# Shaping an antibody against a Caldibacillus debilis regulator

How can an antibody grip a surface that mixes long, flexible charged side chains with small residues that offer little beyond their backbone? This site on a putative transcriptional regulator from Caldibacillus debilis poses that problem to an antibody Fv.

Target sequence: MGMGSRLRALRKENGWTIEITAQKLKLGISTYAGYEEERRTPSVPVLIKLSQLFGVSTDYLLGLTKERDIKRLEYDVSLYLTKSGLHWDGVPLTEEELRPIRNVLKLIAERKSRHL

Starting design: VH: EVQLQESGPSLVKPSQTLSLTCSVTGDSITLYLWSWIRKFPGNKLEYMGYISDDGSTGYHPSLKSRISITRDTSKNQYYLQLNSVTTEDTATYYCASFVGEVWGAGTTVTVSS VL: DIVLTQSPATLSVTPGDSVSLSCRASQSVDDALHWYQQKSHESPRLLIKYATERDSGIPSRFSGSGSGTDFTLSINSVETEDFGMYFCQQDQSTPFTFGGGTKLEIK

The predicted pose of the binder on its target:
Amino acid sequence: MGMGSRLRALRKENGWTIEITAQKLKLGISTYAGYEEERRTPSVPVLIKLSQLFGVSTDYLLGLTKERDIKRLEYDVSLYLTKSGLHWDGVPLTEEELRPIRNVLKLIAERKSRHL
Amino acid sequence: EVQLQESGPSLVKPSQTLSLTCSVTGDSITLYLWSWIRKFPGNKLEYMGYISDDGSTGYHPSLKSRISITRDTSKNQYYLQLNSVTTEDTATYYCASFVGEVWGAGTTVTVSS
Amino acid sequence: DIVLTQSPATLSVTPGDSVSLSCRASQSVDDALHWYQQKSHESPRLLIKYATERDSGIPSRFSGSGSGTDFTLSINSVETEDFGMYFCQQDQSTPFTFGGGTKLEIK
């Protein structure tokens, strides 16, 4: 099964026509149809758009895995809360404001890990 | 080696329906998009419409009230119907793949009393 | 509708000359622009797809360039079999449209 067949299957699972799918990708009808018919190979930027539209990994589209699920994009709060320049809705947060928040989240995470 | 061949009448009377068949060999018509294109006297080309892999169609707006493109997947054929023809529909009609990698030989249809 | 304007309407050249044919779109078609050759009593033949990509079996003397609204088909060292009609076509958006054509003829 080539990339074109995988794209066609994903499109049909969503109930979309070629025209609608092209519109969602901001591509011409012929360009998107060309990917399904393997008349064209997507560029890296287009491959990323296809991955995002269909919710599958680029590795799945390329046939490097049979695993369809992109892990949901997960944000590790601990990576963000230790960085400087953090703000909430455009309002900067100070270290004095962030420190107790980080401590509470750390305690919550430690408690959950102990119960696993 | 995908090959396309048009068939149908060469003469149609005004107000009648023009019906053409495109026979496809070498691959299944359900894998690709397929087109009907016509060339008028005077070398003007018109893209009439297409049928997609799932049977959905896209038509030229000026033809939308009179055109129908259909298929029979068991015969590996797709069809053009153009209702209520006039002498202005006199043209050479081509079936082709969507981007035109493959074309039929064309069939000339004259609309005349 | 996207209007494709081809110029010139006619090019008269001697074999061996190099030529450029123009196709201008009334609004952007990105790279969804294709070039066809049609000789007398023949079906059209795809030369260039997606503005720049030669179709299989097309001689390297044919090349395409452009994106958006301005497109060019170039023929380096025209050969006698190259004389005929040349059309551009867009399939970015419906209705899909053809240009009016350029006739390449022997001087």

Numbering runs sequentially along each chain rather than following an antibody convention. All structures and binding outcomes here are computed, and only experiments could confirm them.

## Heavy-chain V to I at position 99, light-chain Q to H at position 92

What do these substitutions do to the starting design's interaction with the target?

They are predicted to tighten it. Heavy-chain I99 rests against target R39, as valine does. Light-chain H92 stays against target G28 and adds a hydrogen bond between its backbone and that of target I29. Neither substitution can be credited alone, and both are carried forward.

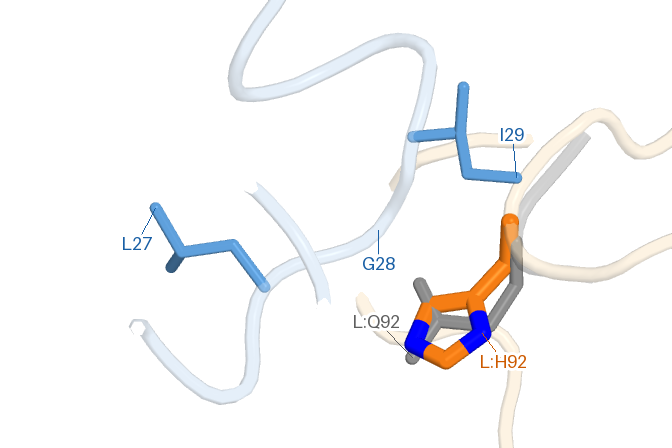
Light-chain Q (gray) to H (orange) at position 92, with target L27, G28 and I29 in blue. Dashes in these pictures mark polar contacts in a single prediction; the text counts only contacts that most of the models share.

## Heavy-chain D to T at position 54 and E to F at position 101

Does this variant retain, exceed or fall short of the binding of the best design so far?

It falls far short in the prediction. Heavy-chain T54 gives up the salt bridge to target R11, while heavy-chain F101 still lies against target R39. Heavy-chain L33 also loses its backbone hydrogen bond to target E37. Removing two acids near arginines is probably costly, though their shares cannot be separated.

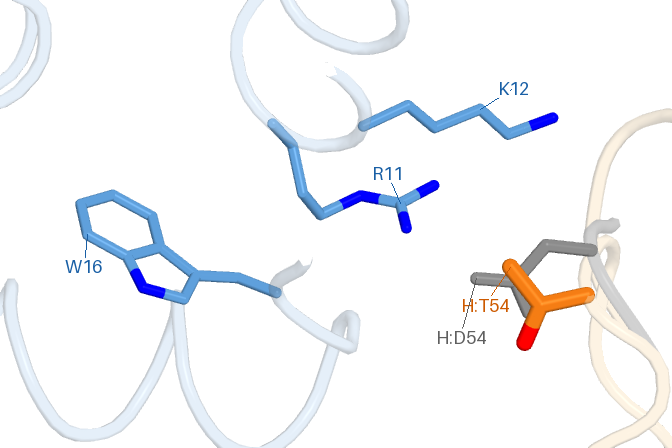
Heavy-chain D to T at position 54, with target R11, K12 and W16.

## Heavy-chain S to N at position 56

Does this substitution make the antibody less effective at binding?

No, it is modelled as about equally effective. Both side chains only graze target T17, so the larger amide seems to add nothing. Serine stays.

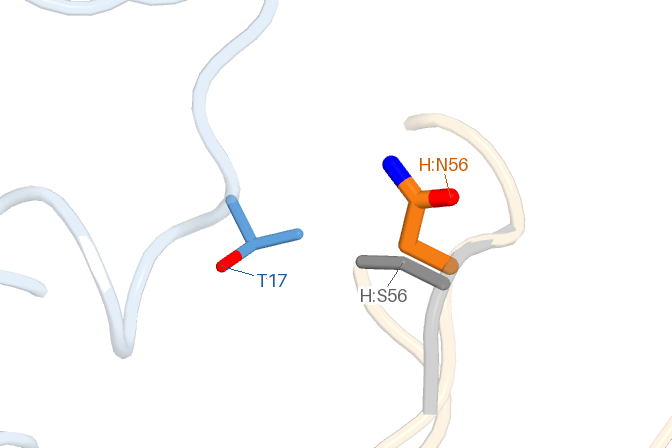
Heavy-chain S to N at position 56, with target T17.

## Light-chain Y to S at position 50

What does serine here do to the interaction?

It loosens the predicted interaction greatly. The CDR-L2 tyrosine lies against target S30 and R40 and hydrogen-bonds to the S30 backbone. Serine offers only a hydrogen bond to R40, apparently too little to replace the ring's reach and surface. Tyrosine stays.

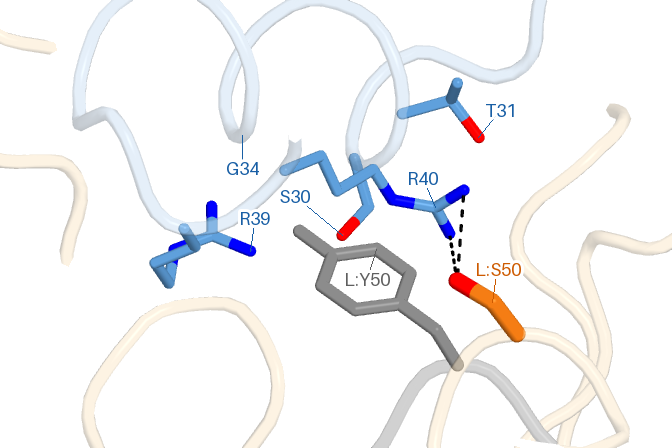
Light-chain Y to S at position 50, with target S30, R39 and R40.

## Heavy-chain L to W at position 31

Does the tryptophan variant match, exceed or trail the best design so far?

It exceeds it in computed binding. Leucine in this CDR-H1 position contributes a backbone hydrogen bond to target R8. Tryptophan keeps that bond and spreads against target G4, S5 and R8, plausibly because a flat ring suits a helix surface and an arginine side chain. It is carried forward.

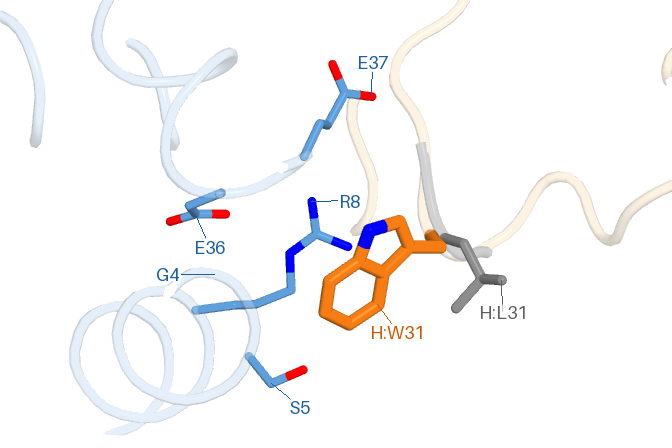
Heavy-chain L to W at position 31, with target G4, S5 and R8.

## Light-chain E to D at position 53

Does shortening this acid weaken binding?

No, predicted binding is about the same. Glutamate only brushes target R40, and aspartate makes no lasting contact, so there seems little to lose. Glutamate stays.

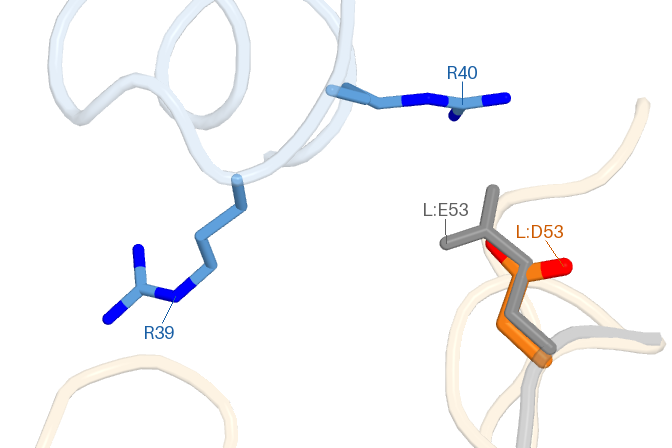
Light-chain E to D at position 53, with target R39 and R40.

## Heavy-chain E to Q at position 101

What happens to the interaction when this acid becomes an amide?

It is predicted to loosen. Glutamate lies against target R39 and forms a salt bridge with it, whereas glutamine makes only a hydrogen bond. Heavy-chain L33 also loses contact with target I18. Since the two side chains are similar in size, the lost charge is the likely cause. Glutamate stays.

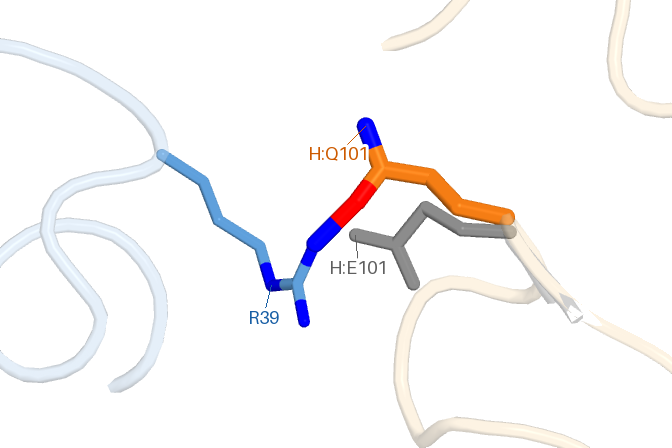
Heavy-chain E to Q at position 101, with target R39.

## Light-chain A to N at position 32

Does the asparagine variant retain, exceed or fall short of the binding of the best design so far?

It is predicted to exceed it. Alanine scarcely reaches target S30 and T31. Asparagine sits against S30 and hydrogen-bonds to both backbones and to the T31 side chain, suggesting that its amide suits these exposed polar groups.

Light-chain Y50 also gains hydrogen bonds to target S30 and R39, while heavy-chain E101 loses its contacts with R39, salt bridge included. Asparagine is carried forward.

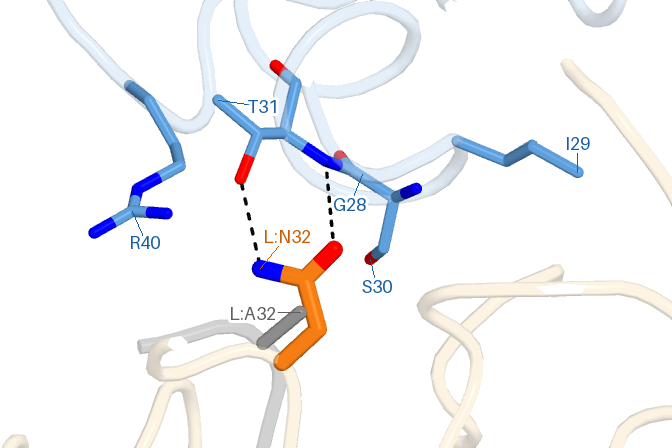
Light-chain A to N at position 32, with target S30 and T31.

## Heavy-chain D to E at position 53

Does lengthening this acid make the antibody less effective?

No, its modelled binding is about equal. Both acids form salt bridges with target R8, R11 and K12, and both sit near the like charge of target E36. Glutamate adds some packing against K12, but charge appears to matter more than length. Aspartate stays.

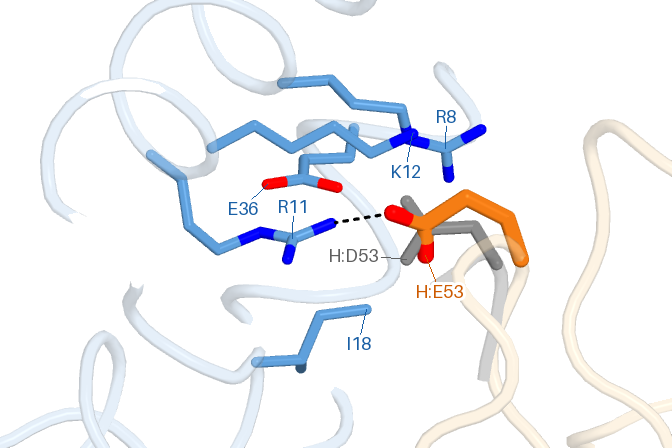
Heavy-chain D to E at position 53, with target R8, R11, K12 and E36.

## Light-chain F to G at position 96

What does removing this side chain do to the interaction?

It loosens the computed interaction greatly. Phenylalanine presses against target I29, while glycine has no stable contact. Heavy-chain F98 trades target A33 for I29, and light-chain N32 loses its packing against target S30 and its bond to that backbone. The ring probably both covers a hydrophobic spot and supports its neighbours, and it stays.

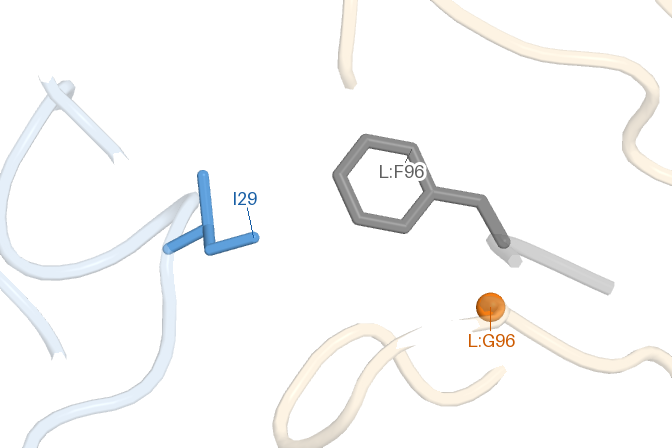
Light-chain F to G at position 96, with target I29.

## Heavy-chain W to F at position 31

Does the phenylalanine variant match, exceed or trail the best design so far?

It roughly matches it in predicted binding. Phenylalanine keeps the packing and backbone hydrogen bond with target R8 but no longer covers target G4 and S5. This suggests that a ring against R8 matters more than the extra coverage. Tryptophan stays.

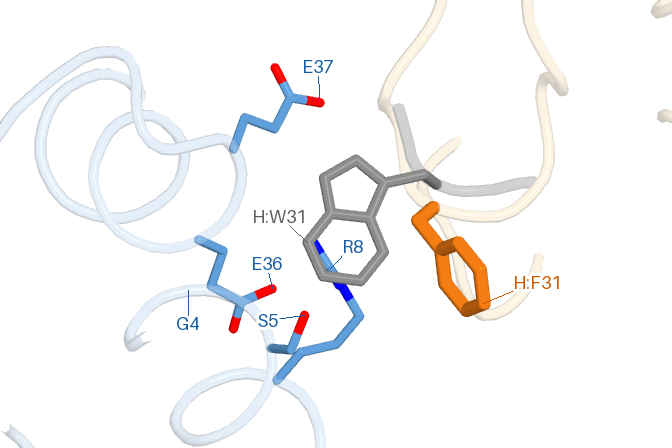
Heavy-chain W to F at position 31, with target G4, S5 and R8.

## Heavy-chain F to G at position 98, light-chain H to Q at position 92

Does this pair make the antibody less effective at binding?

Yes, far less effective in the prediction. Heavy-chain F98 lies against target S30 and A33, whereas glycine merely skims target R39. Light-chain Q92 loses contact with target G28 but keeps the backbone bond to target I29, so that bond does not require histidine. The missing phenyl ring is a plausible cause, though it is not tested alone. Neither substitution is kept.

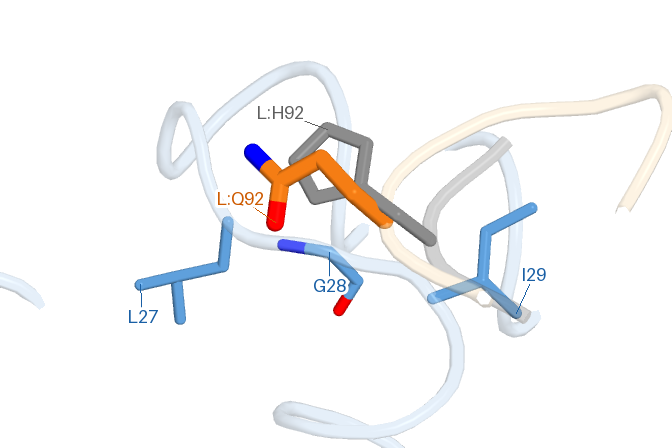
Light-chain H to Q at position 92, with target L27, G28 and I29.

## Heavy-chain S to D at position 56

What does an acid here do to the interaction?

Nothing notable; the modelled interaction holds. Aspartate meets target T17 more fully than serine does, without evident benefit. Serine stays.

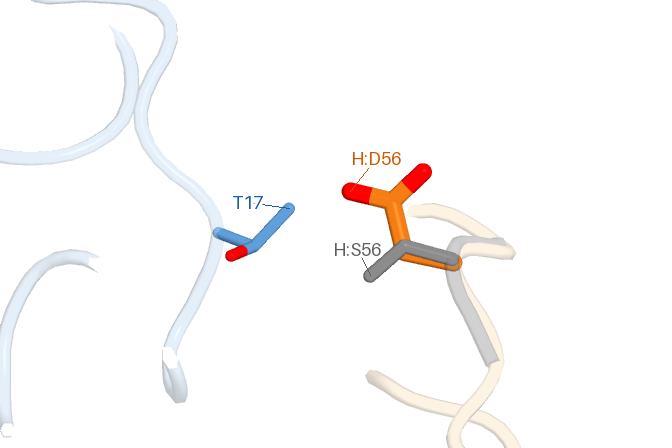
Heavy-chain S to D at position 56, with target T17.

## Light-chain D to H at position 30 and D to S at position 91

Does this variant retain, exceed or fall short of the binding of the best design so far?

It is predicted to fall short. Light-chain position 30 remains peripheral, brushing target K26 instead of G28. Light-chain S91 still hydrogen-bonds to target S30 but no longer packs against it, and light-chain N32 and Y50 lose some of their own S30 contacts. Disturbing this network may explain the result, although either substitution could contribute. Both aspartates stay.

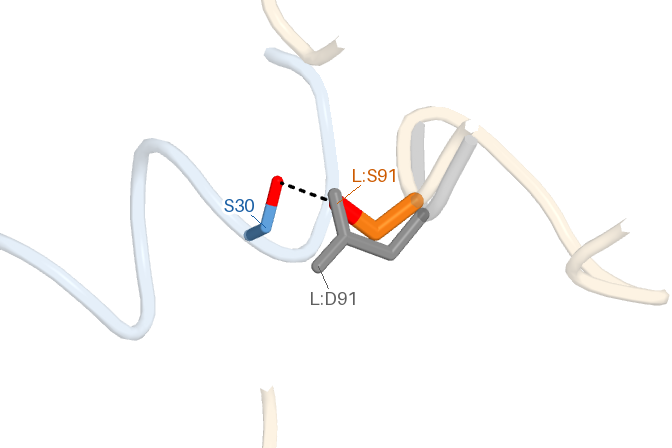
Light-chain D to S at position 91, with target S30.

## Light-chain D to Y at position 91

Does tyrosine here make the antibody less effective?

Yes, computed binding is weaker. Tyrosine keeps the packing and backbone bond with target S30 and adds a backbone bond to target I29, but loses aspartate's side-chain hydrogen bond. Light-chain N32 and Y50 lose the same S30 contacts as in the serine variant, suggesting that aspartate helps organize the network. Aspartate stays.

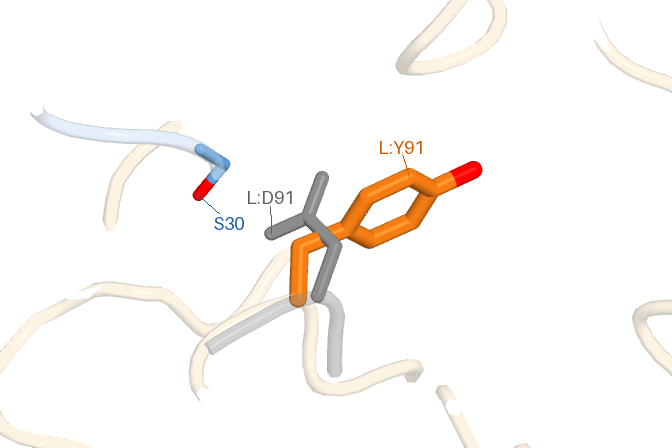
Light-chain D to Y at position 91, with target S30.

## What this target wants from a binder

The best design overall combines heavy-chain W31 and I99 with light-chain N32 and H92. It is predicted to bind far better than the starting design, and its interface is modelled with confidence.

Final design: VH: EVQLQESGPSLVKPSQTLSLTCSVTGDSITWYLWSWIRKFPGNKLEYMGYISDDGSTGYHPSLKSRISITRDTSKNQYYLQLNSVTTEDTATYYCASFIGEVWGAGTTVTVSS VL: DIVLTQSPATLSVTPGDSVSLSCRASQSVDDNLHWYQQKSHESPRLLIKYATERDSGIPSRFSGSGSGTDFTLSINSVETEDFGMYFCQQDHSTPFTFGGGTKLEIK

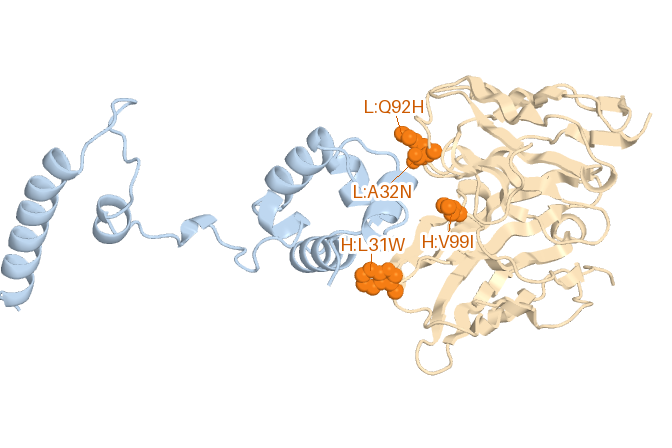
The final complex, with the target pale blue, the antibody pale orange and side chains that differ from the start as orange spheres.

At the target's basic patch of R8, R11 and K12, the predictions favor an aromatic ring at heavy-chain position 31, either acid at 53 and probably aspartate at 54. Near target R39, they prefer glutamate to glutamine at heavy-chain position 101, although its salt bridge is absent from the final model.

Along target G28 to T31, they favor a hydrogen-bond network from light-chain N32, Y50 and D91, flanked by the rings of light-chain F96 and probably heavy-chain F98.

Heavy-chain position 56 and light-chain position 53 tolerate the substitutions tried, with no predicted gain. The predictions argue against shrinking the aromatics around target I29 and S30 to small residues, replacing light-chain D91, or neutralizing acids that pair with the target's arginines.